Engineer: The target is the bacterial gliding motility lipoprotein GldH.

Target sequence: MLKSFIQLIILSLFTSSCEDPKLFMEYRNFADRWSVNDKAVFNINSISKQEVNLFIYVRNDYRYPFSNLFLIASLKEGNNLVARDTLEYAMSDEKGAWLGSGFLELKESKLLWKESFLVKGEKPITAEIEHAVRFNGNENGIDALEGIVGVGLAIEAIRNQNE

Starting binder sequence: NSEAKKITEEELQEVEKIFQEILSRYEKGEDPEKILLIFLRLLRHLIAVYGPDNPKLHQLLEYFIEKVEKGEITPEILKEIIDKTLEVLKNQ

Here is the predicted structure of the unmutated complex.
């Protein structure tokens, strides 16, 4: 084991309780199903100029039958669209074990969306997240995705030990 | 050690609750192909976490898949698989 590796682990543990400052953290819960027309919208007003990491939280239960989740996530500064990404996340591993933390009635996954994204700090930020899961053979199920019970957005400052 | 996780009584009670919900939806005929897919994914998860090397659990998975592929799956067969899966998990 490397001295640097142990020091990084120890420091991460100490910073976990008051560490990577969450500049923004909000969840949108869905009652029973997530409609394709129901974008989760996050309004972020007060982040100064800095580089940040963007994470999408996904909460699912046992009703989610697919191994992957497809999302479309967009980011605006004021009225200017600065990103629109189609994202694919694994929800289970190759052996069939669900990823994410928790037990069967609620799993939570923290998923990287953007790394080292520069917030300019001049205008409000709006993020929108929608699902893009296709249902094979069942047109009526396309609009309402079962088993995804909520999504969240986290924006974290990038910790810099020499700053 | 790190291979298979021992299922707790609380976890087993939640599995049983979920199995009964799945069985109930299947008995009612609610979207049967989707319900069977949900059961498949749950069973694979339980095997991967609690019994990756347990031949009885893998035999139950293979039996389930065979019955679905042959169009022979029924509520009674699904209940049989559920009951046997719970028994194997309890007795590990």
């Amino acid at each position: 084991m490397l001295k640097s590796f142990i020091q990084l682990i120890i420091l991460s543990l100490f910073t976990s309780s008051c560490e990577d400052p969450k500049l923004f953290m909000e969840y949108r819960n869905f009652a029973d199903r997530w409609s394709v027309n129901d974008k989760a919208v996050f309004n972020i007003n007060s982040i100064s100029k800095q580089e940040v990491n963007l994470f999408i939280y996904v909460r699912n239960d046992y009703r989610y039958p697919f191994s992957n989740l497809f999302l479309i996530a967009s980011l605006k500064e004021g009225n200017n669209l600065v990103a629109r990404d189609t994202l694919e996340y694994a929800m289970s591993d190759e052996k069939g074990a669900w990823l994410g933390s928790g037990f069967l009635e609620l799993k939570e996954s923290k998923l990287l969306w953007k790394e080292s994204f520069l917030v300019k700090g001049e205008k409000p930020i709006t993020a929108e997240i929608e699902h893009a899961v296709r249902f094979n053979g069942n047109e009526n199920g396309i609009d309402a995705l079962e088993g995804i019970v909520g999504v969240g957005l986290a924006i974290e400052a990038i910790r810099n030990q020499n700053e | 050690n790190s291979e298979a996780k021992k299922i707790t009584e609380e976890e087993l009670q939640e599995v049983e609750k979920i199995f009964q919900e799945i069985l109930s939806r299947y008995e009612k005929g609610e979207d049967p192909e989707k319900i069977l897919l949900i059961f498949l994914r749950l069973l694979r998860h339980l095997i991967a976490v609690y019994g990756p090397d347990n031949p009885k659990l893998h035999q139950l998975l293979e039996y389930f898949i065979e019955k679905v592929e042959k169009g022979e799956i029924t509520p009674e067969i699904l209940k049989e698989i559920i009951d046997k899966t719970l028994e194997v998990l309890k007795n590990q």

All structures and binding effects here are predictions rather than measurements, and they may be mistaken.

What does H45N do to the binder?

Analyst: It is expected to hurt. In helix 2, the binder's H45 rests against the target's A97 and W98 and hydrogen-bonds to the W98 backbone. With the smaller asparagine, no reliable binding pose emerges, so its contacts cannot be compared. The starting design remains the incumbent.

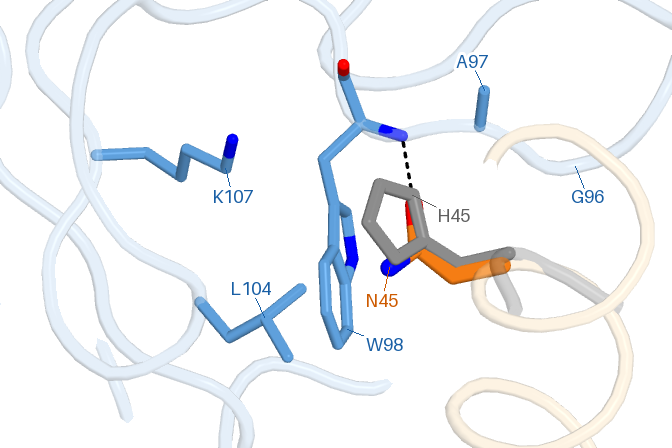
H45N near target A97, W98 and L104, with the old side chain in gray, the new one in orange and target residues in blue. In every panel, a dashed line is a polar contact in that particular model; the description keeps to bonds found in a majority of the models.

Engineer: What about H45L at the same position?

Analyst: Predicted affinity falls sharply, and this mutant cannot be placed on the target with confidence either. Leucine's side chain cannot form a hydrogen bond, so it may leave the backbone of target W98 without a polar partner. The incumbent is unchanged.

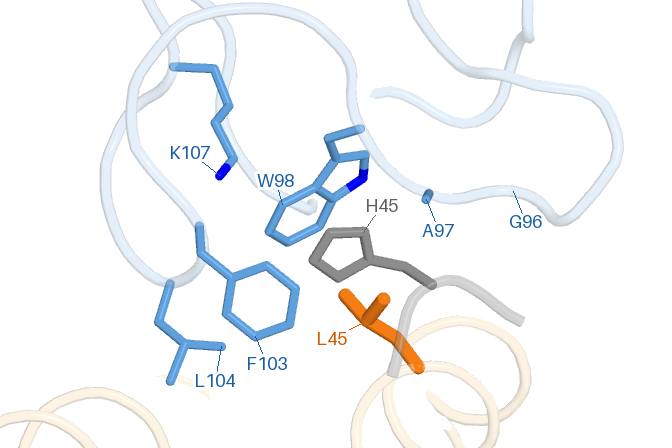
H45L with target A97, W98, F103 and L104.

Engineer: How does E11D+L37E fare?

Analyst: It comes out behind in the prediction. In binder helix 1, D11 lies against target F103 as E11 does, but in helix 2, E37 only grazes the target P65 that leucine covers. Nearby contacts shift too: binder V15 gains target F103, while binder I22 loses target Y62. A carboxylate may suit the nonpolar proline ring poorly, though neither mutation can be blamed alone. Both are dropped.

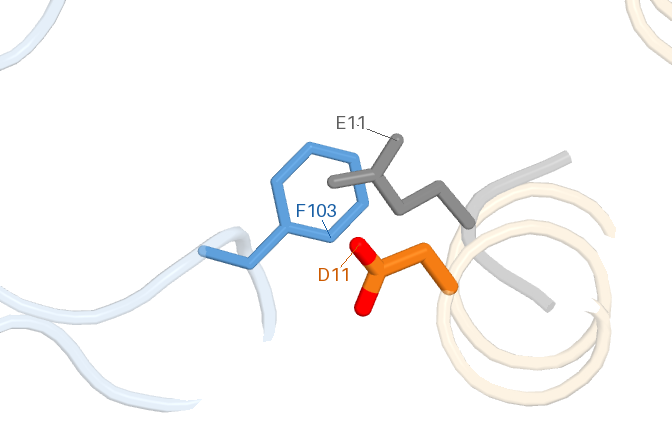
E11D beside target F103.

Engineer: And I18L+R25I, both in helix 1?

Analyst: Predicted affinity is about the same. Binder L18 keeps isoleucine's contacts with target Y62 and L104. I25 merely brushes Y62, giving up arginine's salt bridge to target E146 but also its closeness to the positively charged target R33. Those effects might offset each other, although the pair leaves that open. The starting design stays.

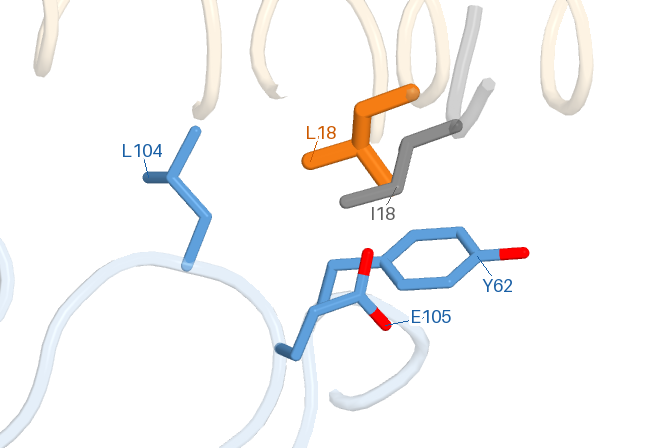
I18L among target Y62, L104 and E105.

Engineer: What happens with D31H+K34R?

Analyst: The prediction puts it roughly level with the incumbent, so it is not kept. Binder position 31 is in a loop and makes no lasting target contact with either side chain. In helix 2, R34 preserves lysine's salt bridge to target E146 and no longer sits close to the like charge of target R33, with no evident net benefit.

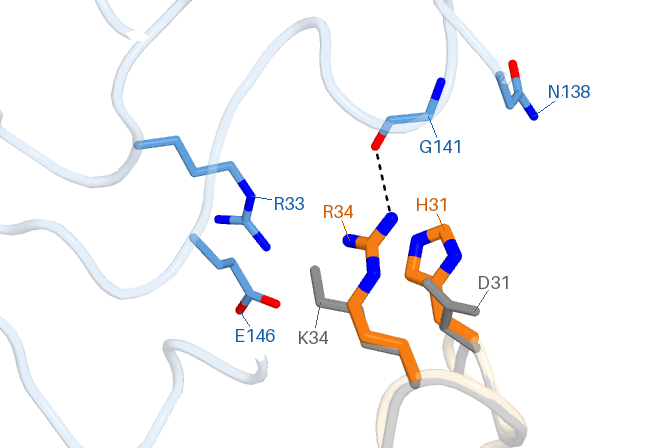
D31H+K34R with target R33, N138, G141 and E146.

Engineer: What is the effect of L37R?

Analyst: This mutant is expected to be a stronger binder. Leucine contacts target P65, whereas arginine extends across both P65 and F66. Its long side chain can lie along rings while keeping its charge exposed, which may explain the gain. Binder K34 and I38 also pick up P65, and binder R41 gains a hydrogen bond to the backbone of target Y64. The L37R mutant becomes the incumbent.

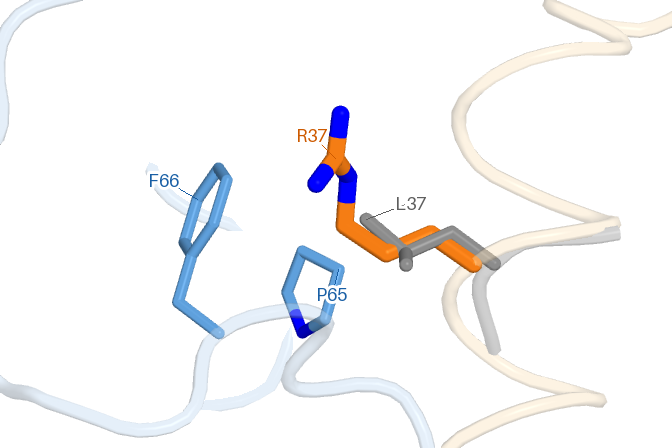
L37R alongside target P65 and F66.

Engineer: On that background, what does R41A+H45N do?

Analyst: It comes out ahead in the prediction. Binder R41, in helix 2, contacts target P65, F66 and W98, with hydrogen bonds that include target S92 and the Y64 and F66 backbone. Alanine retains only the P65 contact. Binder N45, like histidine, sits against W98 and bonds to its backbone. Elsewhere, binder E14 and K17 gain polar contacts with target E105.

The local contacts do not explain the gain. Perhaps a small residue at 41 spares the cost of burying a charge, but R41A never appears alone. Since H45N by itself is expected to hurt the starting design, its effect may depend on its neighbors. Both mutations join L37R in the incumbent.

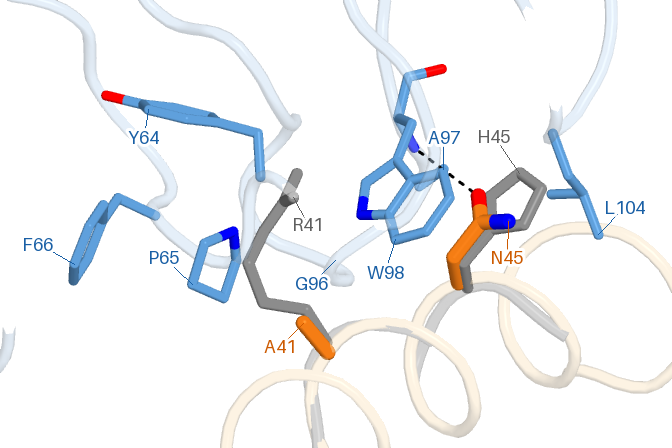
R41A+H45N with target Y64, P65, F66 and W98.

Engineer: How does K34L compare?

Analyst: Predicted affinity rises. Lysine forms a salt bridge with target E146 but sits near the positive target R33. Leucine gives up both for light contact with target P65, F66, F135 and E146, and binder E33 settles against F135, while the new polar contacts with target E105 disappear. A nonpolar side chain probably suits this ring-rich patch. Charge relief alone is less convincing, because D31H+K34R also provides it. K34L is carried forward.

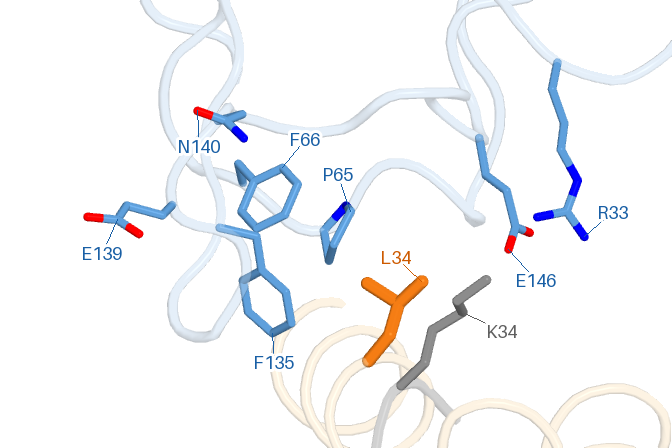
K34L amid target R33, P65, F66, F135 and E146.

Engineer: What comes of L34F+N45H?

Analyst: The pair is expected to hurt. Binder F34 presses more fully on the target residues that leucine skims, P65, F66, F135 and E146. Binder H45 keeps the packing and backbone hydrogen bond at target W98 and adds target A97. The extra contact does not account for the decline, and the two mutations cannot be separated. The incumbent keeps L34 and N45.

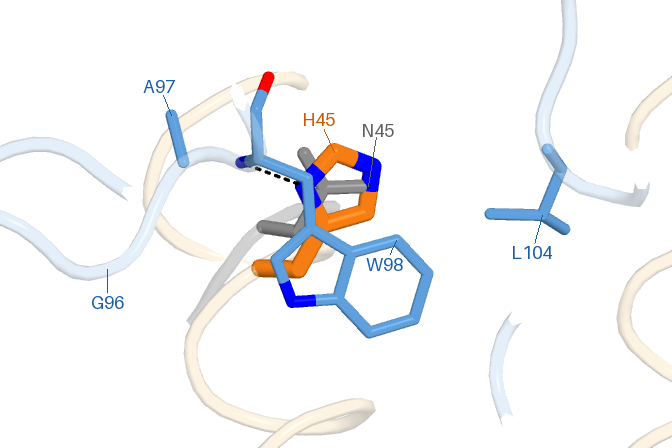
N45H next to target G96, A97, W98 and L104.

Engineer: And R44L+N45L?

Analyst: That mutant comes out far behind in the prediction, with no trustworthy pose. In the incumbent's helix 2, R44 only grazes target K95 and G96, while N45 bonds to the backbone of target W98. Losing that bond is a plausible cause, given the H45L result, but R44L may contribute. Neither is kept.

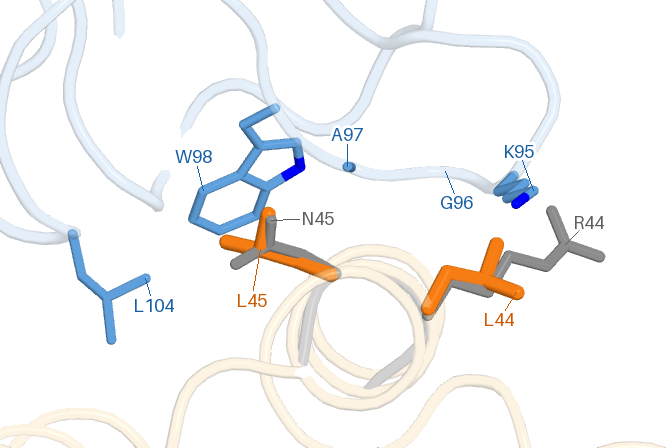
R44L+N45L laid onto the earlier design's pose, near target K95, G96, A97 and W98.

Engineer: What does the prediction say about L42I?

Analyst: It is expected to be a weaker binder. From helix 2, L42 nestles against target W98 and L104. Isoleucine keeps W98 but trades L104 for target Y62. The side chains are equal in size, so shape is the likely issue: isoleucine branches nearer the backbone and may fit this spot, or the helix, less well. L42 stays.

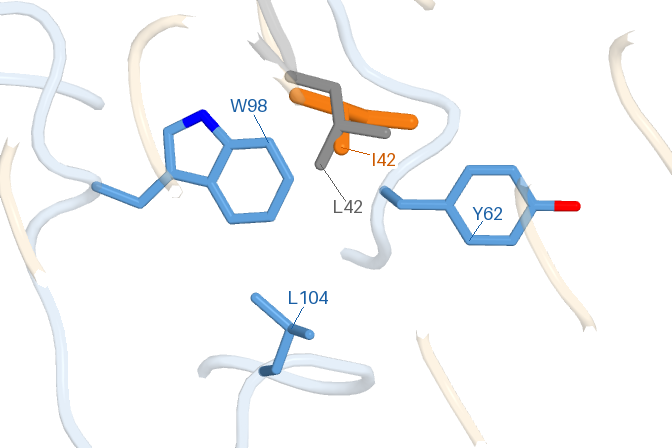
L42I with target Y62, W98 and L104.

Engineer: How about R44K?

Analyst: Predicted affinity hardly moves. Lysine, like arginine, makes only glancing contact with target K95 and G96. The swap preserves charge at what seems to be the edge of the interface, and the incumbent retains R44.

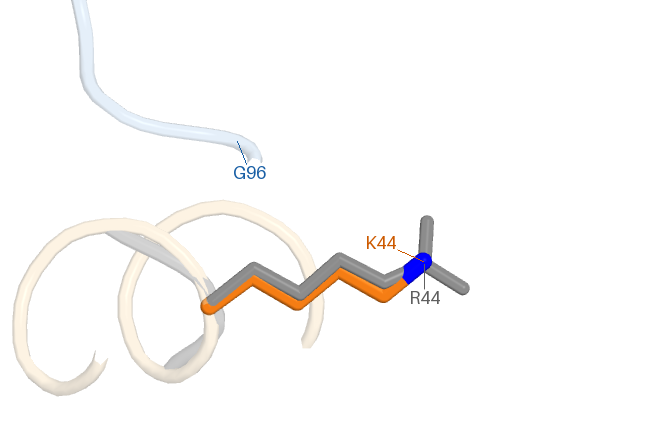
R44K near target G96.

Engineer: Where does N45Y land?

Analyst: Far behind the incumbent in the prediction. Asparagine fits against target W98 and bonds to its backbone, whereas the tyrosine mutant has no dependable pose. Tyrosine can form hydrogen bonds, but its hydroxyl lies at the far end of a large ring, probably beyond where this backbone needs it. N45 remains.

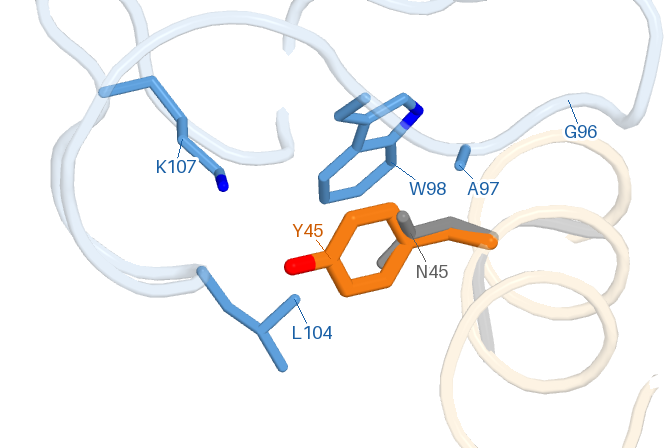
N45Y laid onto the earlier design's pose, with target A97, W98, L104 and K107.

Engineer: What follows from A41D?

Analyst: Predicted affinity falls steeply. Aspartate keeps alanine's contact with target P65 and adds packing and a hydrogen bond with target W98, so the contacts alone do not explain it. A carboxylate tucked between these rings may lose more by shedding water than the bond repays, and aspartate also favors helices less than alanine does. The incumbent keeps A41.

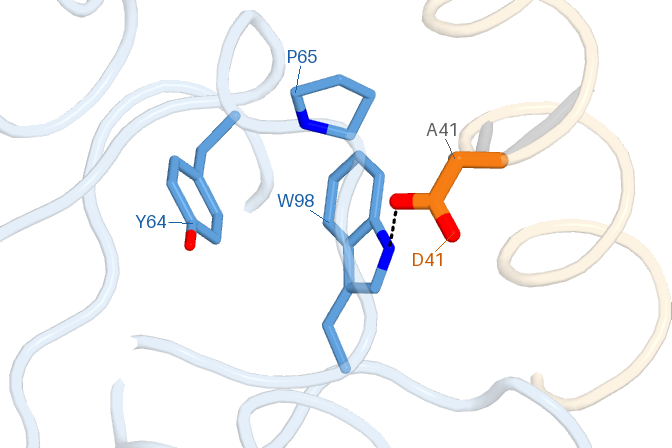
A41D beside target Y64, P65 and W98.

Engineer: What about L34M?

Analyst: It is expected to make little difference. Methionine sits more firmly on target F66 and F135 but lacks leucine's light contacts with target P65 and E146. The patch seems to accept either of these nonpolar side chains, and binder L34 stays.

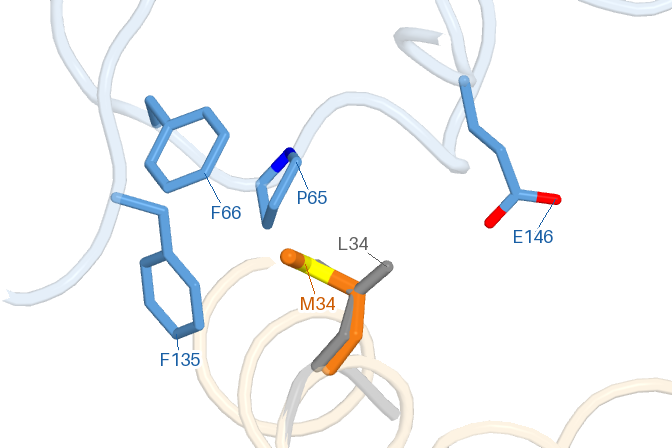
L34M with target P65, F66, F135 and E146.

Engineer: And how does R25K do?

Analyst: It comes out behind in the prediction and is not kept. Arginine reaches target E146 for a salt bridge, despite the nearby target R33. The shorter lysine only brushes target R63, while binder E33 gains a hydrogen bond to target N136. The lost bridge may not be the whole reason, since I18L+R25I also loses it and stays level. Possibly lysine keeps a positive charge near target arginines without a compensating partner.

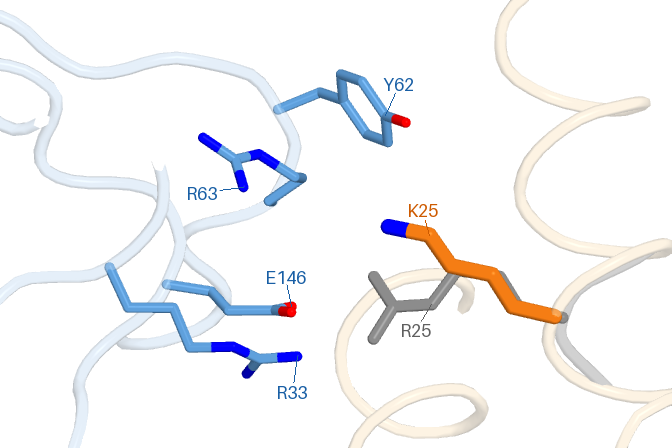
R25K among target R33, Y62, R63 and E146.

Engineer: Which design is best overall?

Analyst: The one carrying K34L+L37R+R41A+H45N. It is expected to be a far stronger binder than the start, and its interface is predicted with confidence.

Final sequence: NSEAKKITEEELQEVEKIFQEILSRYEKGEDPELILRIFLALLRNLIAVYGPDNPKLHQLLEYFIEKVEKGEITPEILKEIIDKTLEVLKNQ

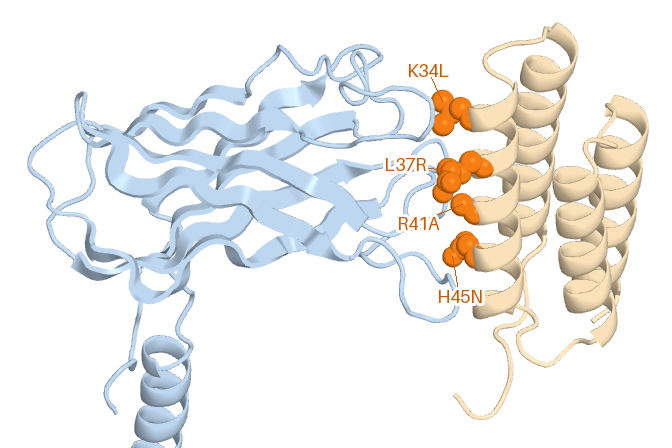
The whole final complex, with the target in pale blue, the binder in pale orange and the side chains of K34L+L37R+R41A+H45N as orange spheres.

Engineer: So what does this target want from a binder?

Analyst: The predictions favor two helices covering target loops rich in rings and nonpolar side chains. In binder helix 1, E11 and E14 lie against target F103, I18 and I22 cover target Y62, and E21 hydrogen-bonds to that tyrosine. At 25, arginine reaches target E146 and is favored over lysine.

In binder helix 2, they favor leucine or methionine at 34 and arginine at 37, by target P65, F66 and F135, with I38 against target Y62, R63 and P65. Leucine at 42 spans target W98 and L104. Alanine at 41 and asparagine at 45 are favored as a pair, placing a small side chain against P65 and a compact polar one at the W98 backbone.

They disfavor aspartate at binder position 41 and leucine or tyrosine at 45 most strongly, and isoleucine at 42 as well. Extra contacts do not reliably raise predicted affinity here, and the shape and polarity of each side chain appear to matter more.